Fitting an antibody to phosphonoacetate hydrolase

Let's begin with a glutamate. It sits on a strand of our target, a bacterial protein annotated as phosphonoacetate hydrolase, and consecutive residues of an antibody loop reach it with backbone hydrogen bonds.

Here is the target: MTDDVTKDSNGNILADGDSVTLIKDLKVKGSGGVTLKRGTLVKNIRLTGDTDEIEANVDKVRGLVLRTEFVKKA

And here is the starting antibody Fv: VH: EVQLVESGGGLMRPGGSLKLSCAASGFTFSDYSMSWVRQTPEKRLEWVAYITAKLMVGYYADTEKGRFTISRDNAKNTLYLQLSSLKIEDTAMYYCVRGILAGHKNTYWGQGTSVTVSS VL: DIKMTQSPSSMYASLGERVTFTCKASQDVQNLVSWFQQRPGKSPKTLIYRASKLEDGVPSRFSGSGSGQDYSLTISSLEYEDMGVYFCLQSYGQQGTFGGGTKLELK

Computed backbone of the complex, before any changes:
């Protein structure tokens, strides 16, 4: 069961370079307690070996790791 | 088959520096985020640092206050933790861990390397 | 700043018993909770990720549940190899906080 494909919260397939939006607010520690609001556009995502996560730079937050259940494809 | 082997621990005085290494095998190292977690003599587990897989950005626990640096060399399948300005409270077993934060699937722990800081 | 409270610090159980460990977070952690087992003299091993999902290779007698602030790990029928200390971890907000652990001992 390791052949899963990385999918957003709605089941849409994600790929490197895609854009997603947050479906809920996300608090990120280490950036002065920044909260990324629902609807924030996240561009140029990177997939990892974990199909439940993606990486991206979002505004001033570098290297943010997001759970795919918290995003939807833009 | 996934293996994480830490090394570089030792006995240090306060104020010293030490660089820990973690040799990874059995998986595509560059695809996975990596963490350092330590276990104190009181057996408490404390997350120390985390480095992302693709963008290679480090995150650190507040308790280290800029004294530690996490890095990785994907060509050598090796994770590093540079410890500086060591304090007695940094005494712990230091574990290399694959993908512990953000609810990662398929996390693995190494065997640990011991760091003792004493006067 | 998020605290994970595990209680009790130790418990005793007999082989074949159902055993439940609990953790309470100081705030909602959005199911970003993992559970770990540490057998005597060994490094920790991950059992459960994202509150309820079983890691590969972990026996099906282990299960996780919970939401919000309250999380549980259950062993449906205790086996001898299950002796050790169990830790929870929250990882909301790109930082992690472990609970203090619960030691499981055989009666």
């Amino acid at each position: 069961m390791t052949d899963d494909v990385t999918k957003d919260s709605n089941g849409n397939i994600l790929a490197d370079g895609d854009s997603v939006t947050l479906i809920k607010d996300l608090k990120v520690k280490g950036s002065g307690g920044v909260t990324l609001k629902r609807g924030t556009l996240v561009k140029n995502i990177r997939l990892t070996g974990d199909t439940d996560e993606i990486e991206a730079n979002v505004d001033k937050v570098r290297g943010l790791v997001l759970r795919t259940e918290f995003v939807k494809k833009a | 088959e996934v293996q994480l082997v830490e090394s570089g621990g030792g006995l240090m005085r306060p104020g010293g520096s030490l660089k820990l290494s973690c040799a990874a095998s059995g998986f595509t190292f560059s695809d996975y985020s990596m963490s350092w977690v330590r276990q104190t003599p009181e057996k408490r587990l404390e997350w120390v640092a985390y480095i992302t897989a693709k963008l290679m950005v480090g995150y650190y626990a507040d308790t280290e206050k800029g004294r530690f640096t996490i890095s990785r060399d994907n060509a050598k399948n090796t994770l590093y933790l540079q410890l500086s300005s060591l304090k007695i409270e940094d005494t712990a077993m230091y574990y290399c861990v694959r993908g512990i934060l953000a609810g990662h699937k398929n996390t693995y722990w190494g065997q640990g390397t011991s760091v003792t800081v004493s006067s | 700043d998020i605290k994970m409270t595990q209680s009790p610090s130790s418990m005793y159980a007999s082989l074949g018993e159902r055993v439940t460990f609990t953790c309470k977070a100081s705030q909602d952690v959005q199911n970003l909770v993992s559970w770990f087992q540490q057998r005597p003299g060994k490094s920790p091993k991950t059992l459960i990720y994202r509150a309820s999902k079983l890691e590969d290779g972990v026996p099906s007698r282990f299960s996780g549940s919970g939401s919000g602030q309250d999380y549980s790990l259950t062993i449906s029928s205790l086996e001898y190899e299950d002796m050790g200390v169990y830790f929870c971890l929250q990882s909301y907000g790109q930082q992690g906080t472990f609970g203090g652990g619960t030691k499981l001992e055989l009666k």

The structures are all computed, and each effect comes from comparing predicted interfaces, with nothing measured. Numbering runs sequentially along each chain. Antibody residues carry VH or VL, and the rest belong to the target.

Our glutamate is Glu55, met by VH Ala53, VH Lys54 and VH Leu55 in CDR-H2. Nearby, CDR-H1 lies against Gly49, while VL faces Lys24, Lys27 and Lys29. Each mutant is compared with the best design so far, the parent.

It seems that VH Y50F with VL Y92W is inconsequential for predicted binding. VH Phe50 packs on Val65 as the tyrosine does, so the hydroxyl looks dispensable here. In CDR-L3, the larger tryptophan trades Lys27 for Leu26 and Phe70. We keep the parent.

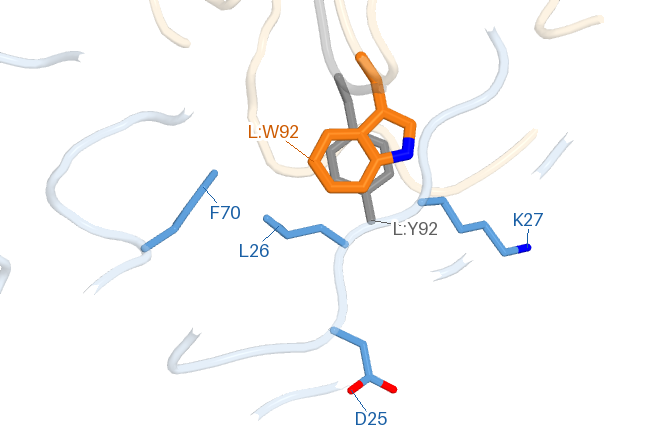
VL Y92W near Leu26, Lys27 and Phe70, with the old side chain gray, the new one orange and target residues blue. In every panel, a dashed line is a polar contact in that particular model; only those that persist from model to model count as bonds in the text.

Mutant VH S33N/T52H with VL Y92L behaves as a severely compromised binder in the prediction. In the parent, VH Ser33 has no steady contact, VH Thr52 rests on Val65 and VL Tyr92 on Lys27. The mutant cannot be placed reliably. Histidine may crowd CDR-H2, but we cannot separate the three mutations.

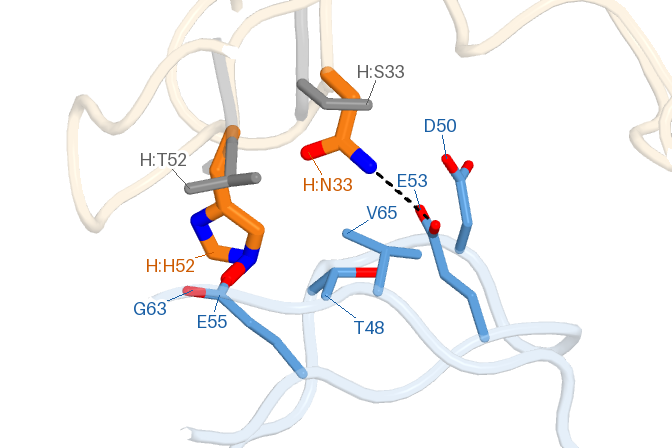
VH S33N/T52H near the target's Glu53, Glu55 and Val65.

The VL Q30E mutant's predicted binding outperforms the parent's. The CDR-L1 glutamine hydrogen-bonds to Lys24 and packs on Phe70. Glutamate gives up that packing but forms a salt bridge with Lys24. The shape is nearly the same, so the charge probably explains the gain. This becomes our parent.

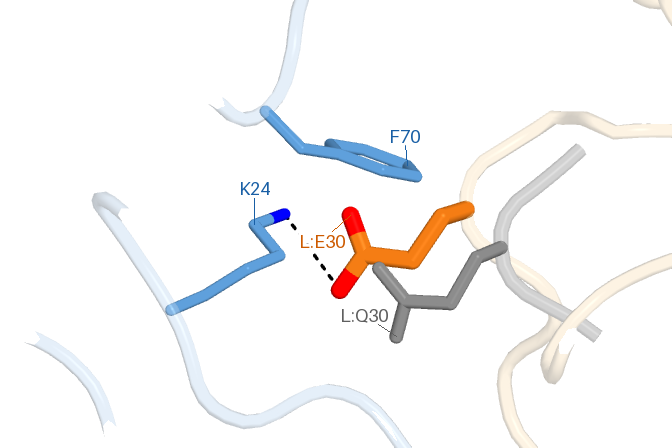
VL Q30E with the target's Lys24 and Phe70.

VH L55K appears strongly unfavorable to predicted binding. The leucine packs on Glu55, Ala56 and Gly63 while its backbone bonds to Glu55. You might expect lysine to pair with the glutamate, yet no convincing complex emerges. Presumably this spot needs a nonpolar side chain, and Arg46 nearby may repel the new charge.

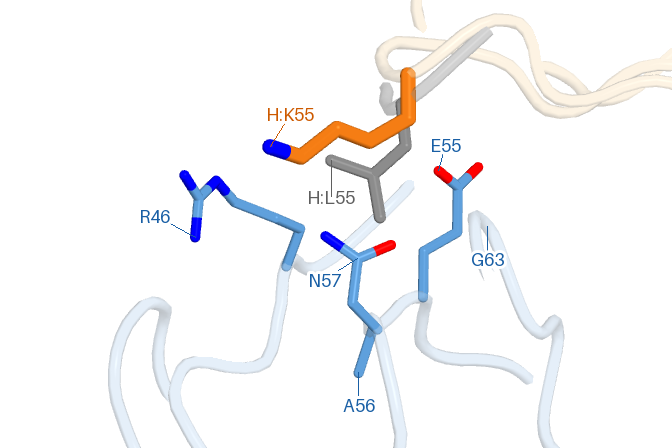
VH L55K overlaid on the parent's pose, near Arg46, Glu55 and Ala56.

Mutant VH L55K with VL G93S is likewise modelled as a much weaker binder. VL Gly93 only grazes Lys27, Val28 and Lys29, and serine there does not restore a dependable pose. Since the lysine alone does as much harm, we learn little about the serine.

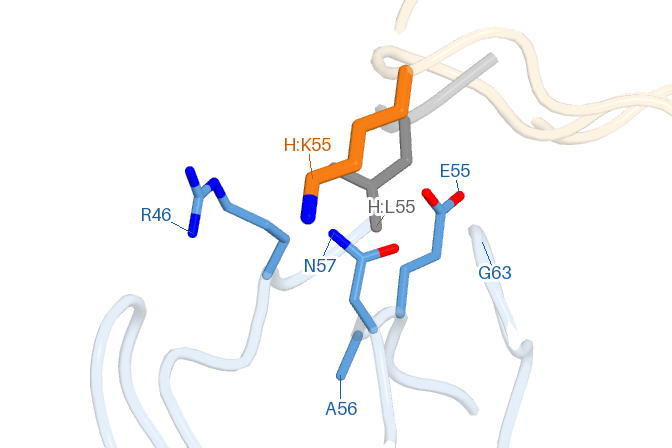
VH L55K from the double mutant, overlaid on the parent's pose near Glu55, Ala56 and Gly63.

With VH D31R/S33T and VL Q94I, predicted binding underperforms the parent. VH Arg31 keeps the backbone bond to Gly49, and VH Thr33 gains a hydrogen bond to Glu53. VL Ile94 still packs on Leu64 and adds Val28, but loses the glutamine's bond to the Val65 backbone. VH Leu55 also stops packing on Glu55. Those losses may outweigh the gains, though no mutation is isolated.

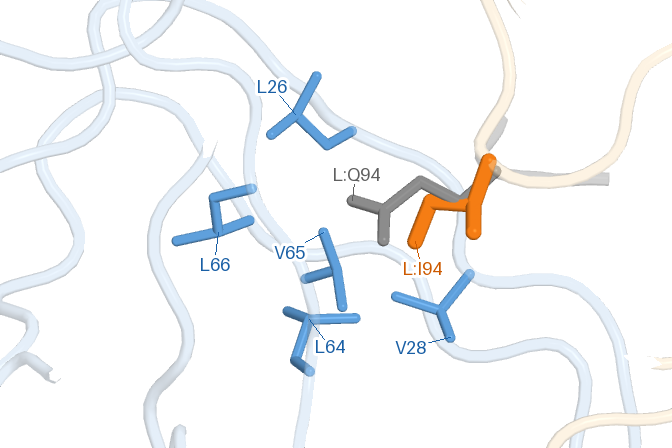
VL Q94I among the target's Val28, Leu64 and Val65.

VH Y59M seems to leave predicted binding about where it is. The CDR-H2 tyrosine packs on Gly30 and hydrogen-bonds to the Arg62 backbone, whereas methionine only brushes this region. Meanwhile VH Tyr50 picks up a bond to the Gly63 backbone, which may compensate. The parent stays.

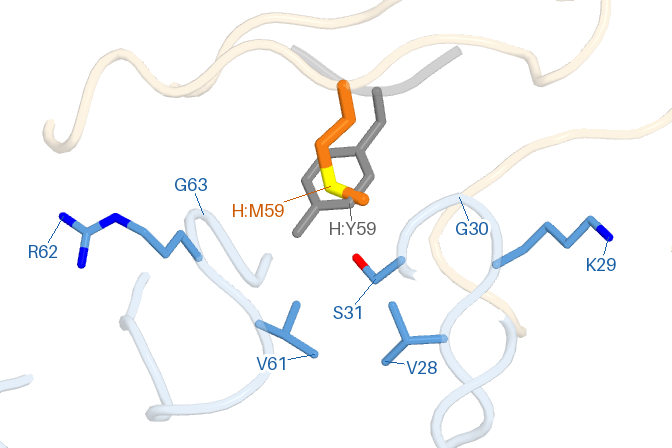
VH Y59M near the target's Gly30, Arg62 and Gly63.

Mutant VH I100Y behaves computationally as a binder equivalent to the parent. Isoleucine and tyrosine both pack on Val65 from CDR-H3, so the ring apparently adds little. We keep the isoleucine.

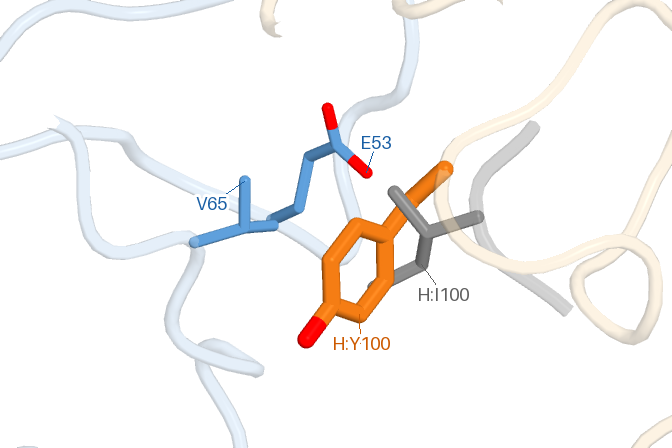
VH I100Y with the target's Glu53 and Val65.

The VH D31S/Y32S/V57I mutant's predicted binding falls far below the parent's. VH Ser31 preserves the backbone bond to Gly49, and VH Ile57 packs on Arg62 and Gly63 like the valine. The visible loss is VH Tyr32, which lies against Gly49 and bonds to its backbone, while serine makes no lasting contact. A new salt bridge from VH Arg98 to Asp50 does not save the mutant. Shrinking the tyrosine may contribute, but the other mutations could share the blame.

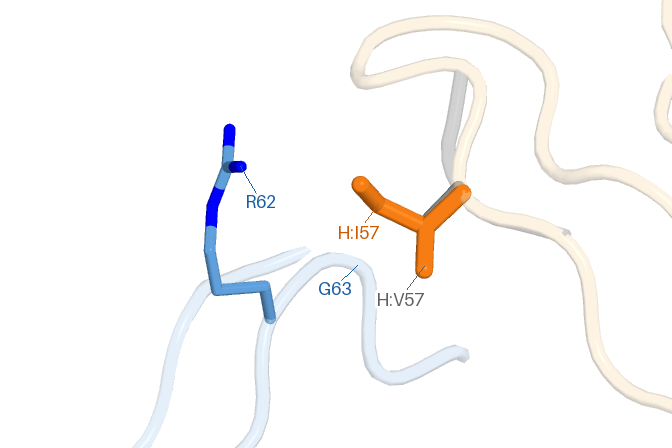
VH V57I against the target's Arg62 and Gly63.

VH G103P, placed in the parent, looks unfavorable to predicted binding. This CDR-H3 glycine has no steady contact, and proline actually gains a backbone hydrogen bond to Arg67. So the contacts don't explain the result. Perhaps the loop needs glycine's flexibility.

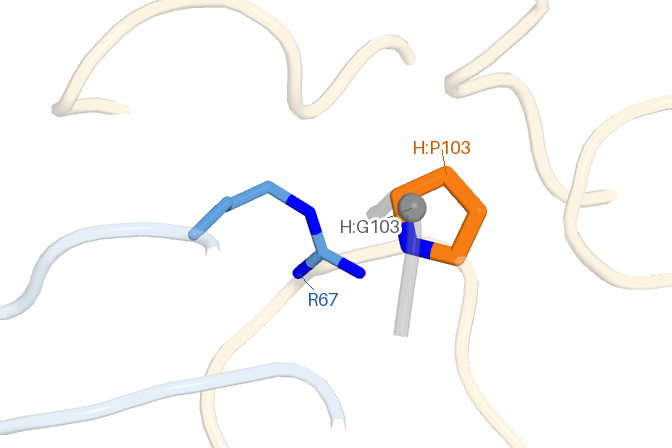
VH G103P beside the target's Arg67.

Mutant VH H104S with VL G93D comes out as an improved binder in the prediction. In CDR-H3, the histidine's hydrogen bond to Asp50 and packing on Glu53 give way to glancing contacts. In CDR-L3, aspartate packs on Lys29 and bonds to it backbone to backbone, where glycine hardly reaches. An acid plausibly suits this lysine-rich stretch, although either mutation could supply the gain. We carry both forward.

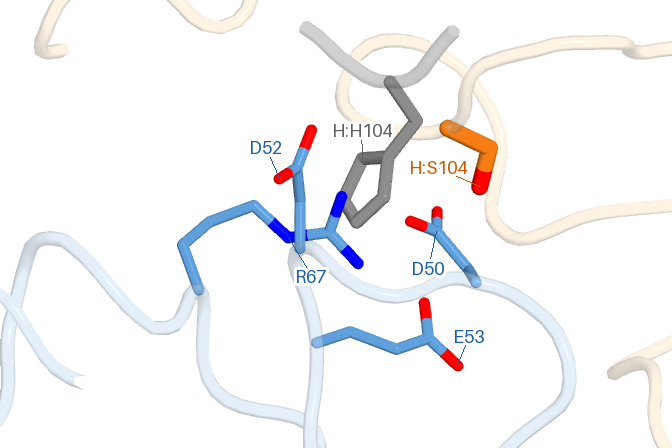
VH H104S near the target's Asp50, Glu53 and Arg67.

The VH S33I/L55F/Y59T mutant's computed binding outperforms that new parent. VH Ile33 packs on Thr48 and Val65, where serine has no steady partner. VH Phe55 keeps the backbone bond to Glu55 and the packing on Glu55 and Ala56, and touches Arg46 instead of Gly63. VH Thr59 gives up the bond to Arg62, while VH Tyr50 gains one to the Gly63 backbone. Added nonpolar packing is a likely explanation, but the credit belongs to the set. All three enter the parent.

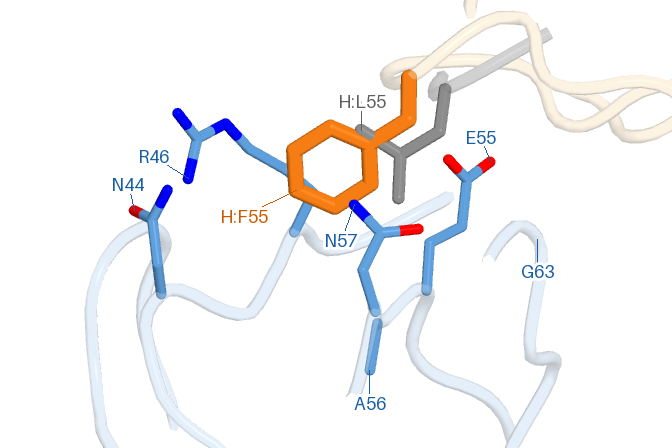
VH L55F among the target's Arg46, Glu55 and Ala56.

It seems that VH F55G/G103D is highly unfavorable to predicted binding, and the model finds no reliable pose. Glycine removes the ring that covers Arg46, Glu55 and Ala56, while aspartate replaces a CDR-H3 glycine that just skims Arg67. Both positions have proved sensitive already, so either could be responsible.

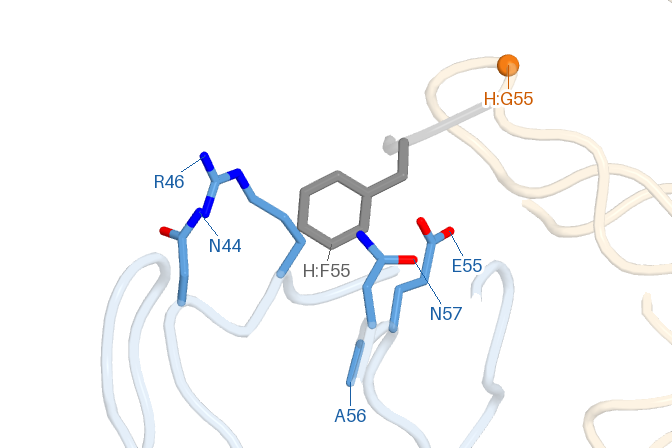
VH F55G overlaid on the parent's pose, near Arg46, Glu55 and Ala56.

Mutant VH Y32R is modelled as a binder on a par with the parent. The tyrosine packs on Gly49, and arginine only lightly touches Gly49 and Asp50, without a salt bridge. So the ring is not essential in this parent, which cautions us against blaming the earlier drop on its loss alone. We keep the tyrosine.

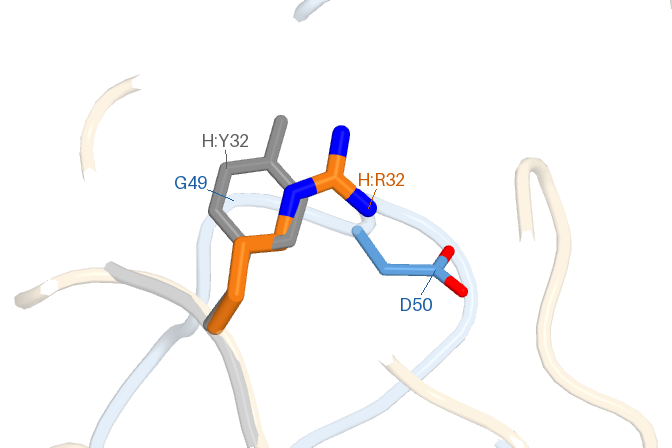
VH Y32R near the target's Gly49 and Asp50.

For VH A53S/F55D/I100D, predicted binding badly underperforms the parent, with no trustworthy placement. VH Ala53 and VH Phe55 both bond to Glu55 through their backbones, while VH Ile100 has no steady contact in this parent. Aspartate at VH position 55 removes the ring and sets an acid beside Glu55. That is a plausible cause, though the other mutations may add to it.

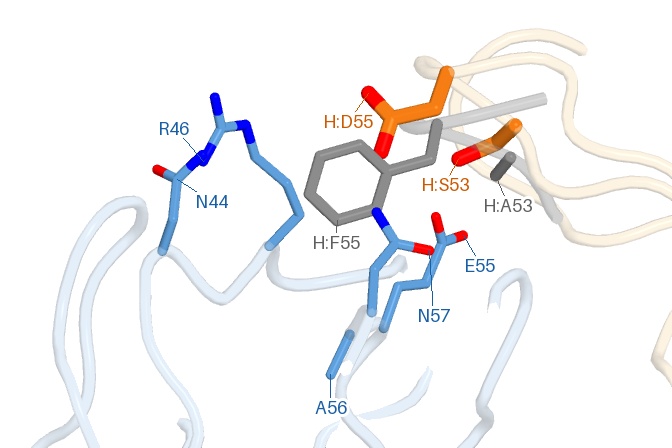
VH A53S/F55D overlaid on the parent's pose, near Arg46, Glu55 and Ala56.

The best design, then, carries VH S33I/L55F/Y59T/H104S and VL Q30E/G93D. Its interface is confidently modelled, and its predicted binding is far better than the start's.

Here is its sequence: VH: EVQLVESGGGLMRPGGSLKLSCAASGFTFSDYIMSWVRQTPEKRLEWVAYITAKFMVGTYADTEKGRFTISRDNAKNTLYLQLSSLKIEDTAMYYCVRGILAGSKNTYWGQGTSVTVSS VL: DIKMTQSPSSMYASLGERVTFTCKASQDVENLVSWFQQRPGKSPKTLIYRASKLEDGVPSRFSGSGSGQDYSLTISSLEYEDMGVYFCLQSYDQQGTFGGGTKLELK

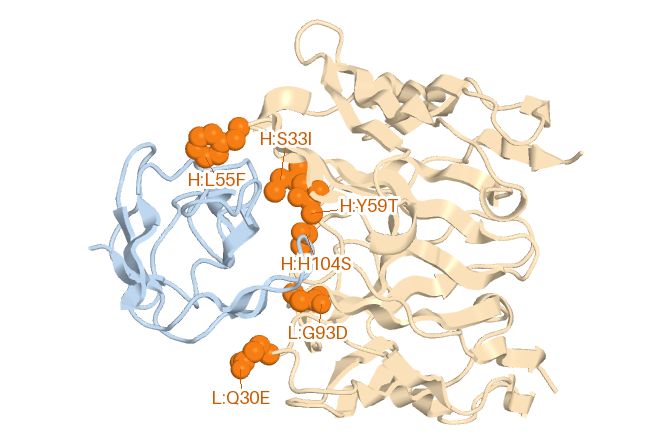
The final complex, with the target pale blue, the antibody pale orange and side chains that differ from the start as orange spheres.

So what does this target want? The predictions favor a CDR-H2 whose backbone at VH positions 53 to 55 meets Glu55, with a large nonpolar side chain, leucine or phenylalanine, at VH position 55. Val65 is covered by VH Tyr50 and by VH Ile33, which arrives as part of a favorable set, and VL Gln94 bonds to its backbone.

Along the lysines, they favor acids. The clearest case is VL Glu30 against Lys24. Lys29 meets VL Asp93 and, in the final model, forms salt bridges with the framework residues VH Asp62 and VL Asp1. There is more freedom at VH position 59, and arginine at VH position 32 or tyrosine at VH position 100 is tolerated.

What the predictions advise against is lysine at VH position 55 and proline at VH position 103. On the weaker evidence of combined mutations, avoid glycine or aspartate at VH position 55 too, and be wary of a bulky residue at VH position 52 or of losing the polar side chain of VL Gln94.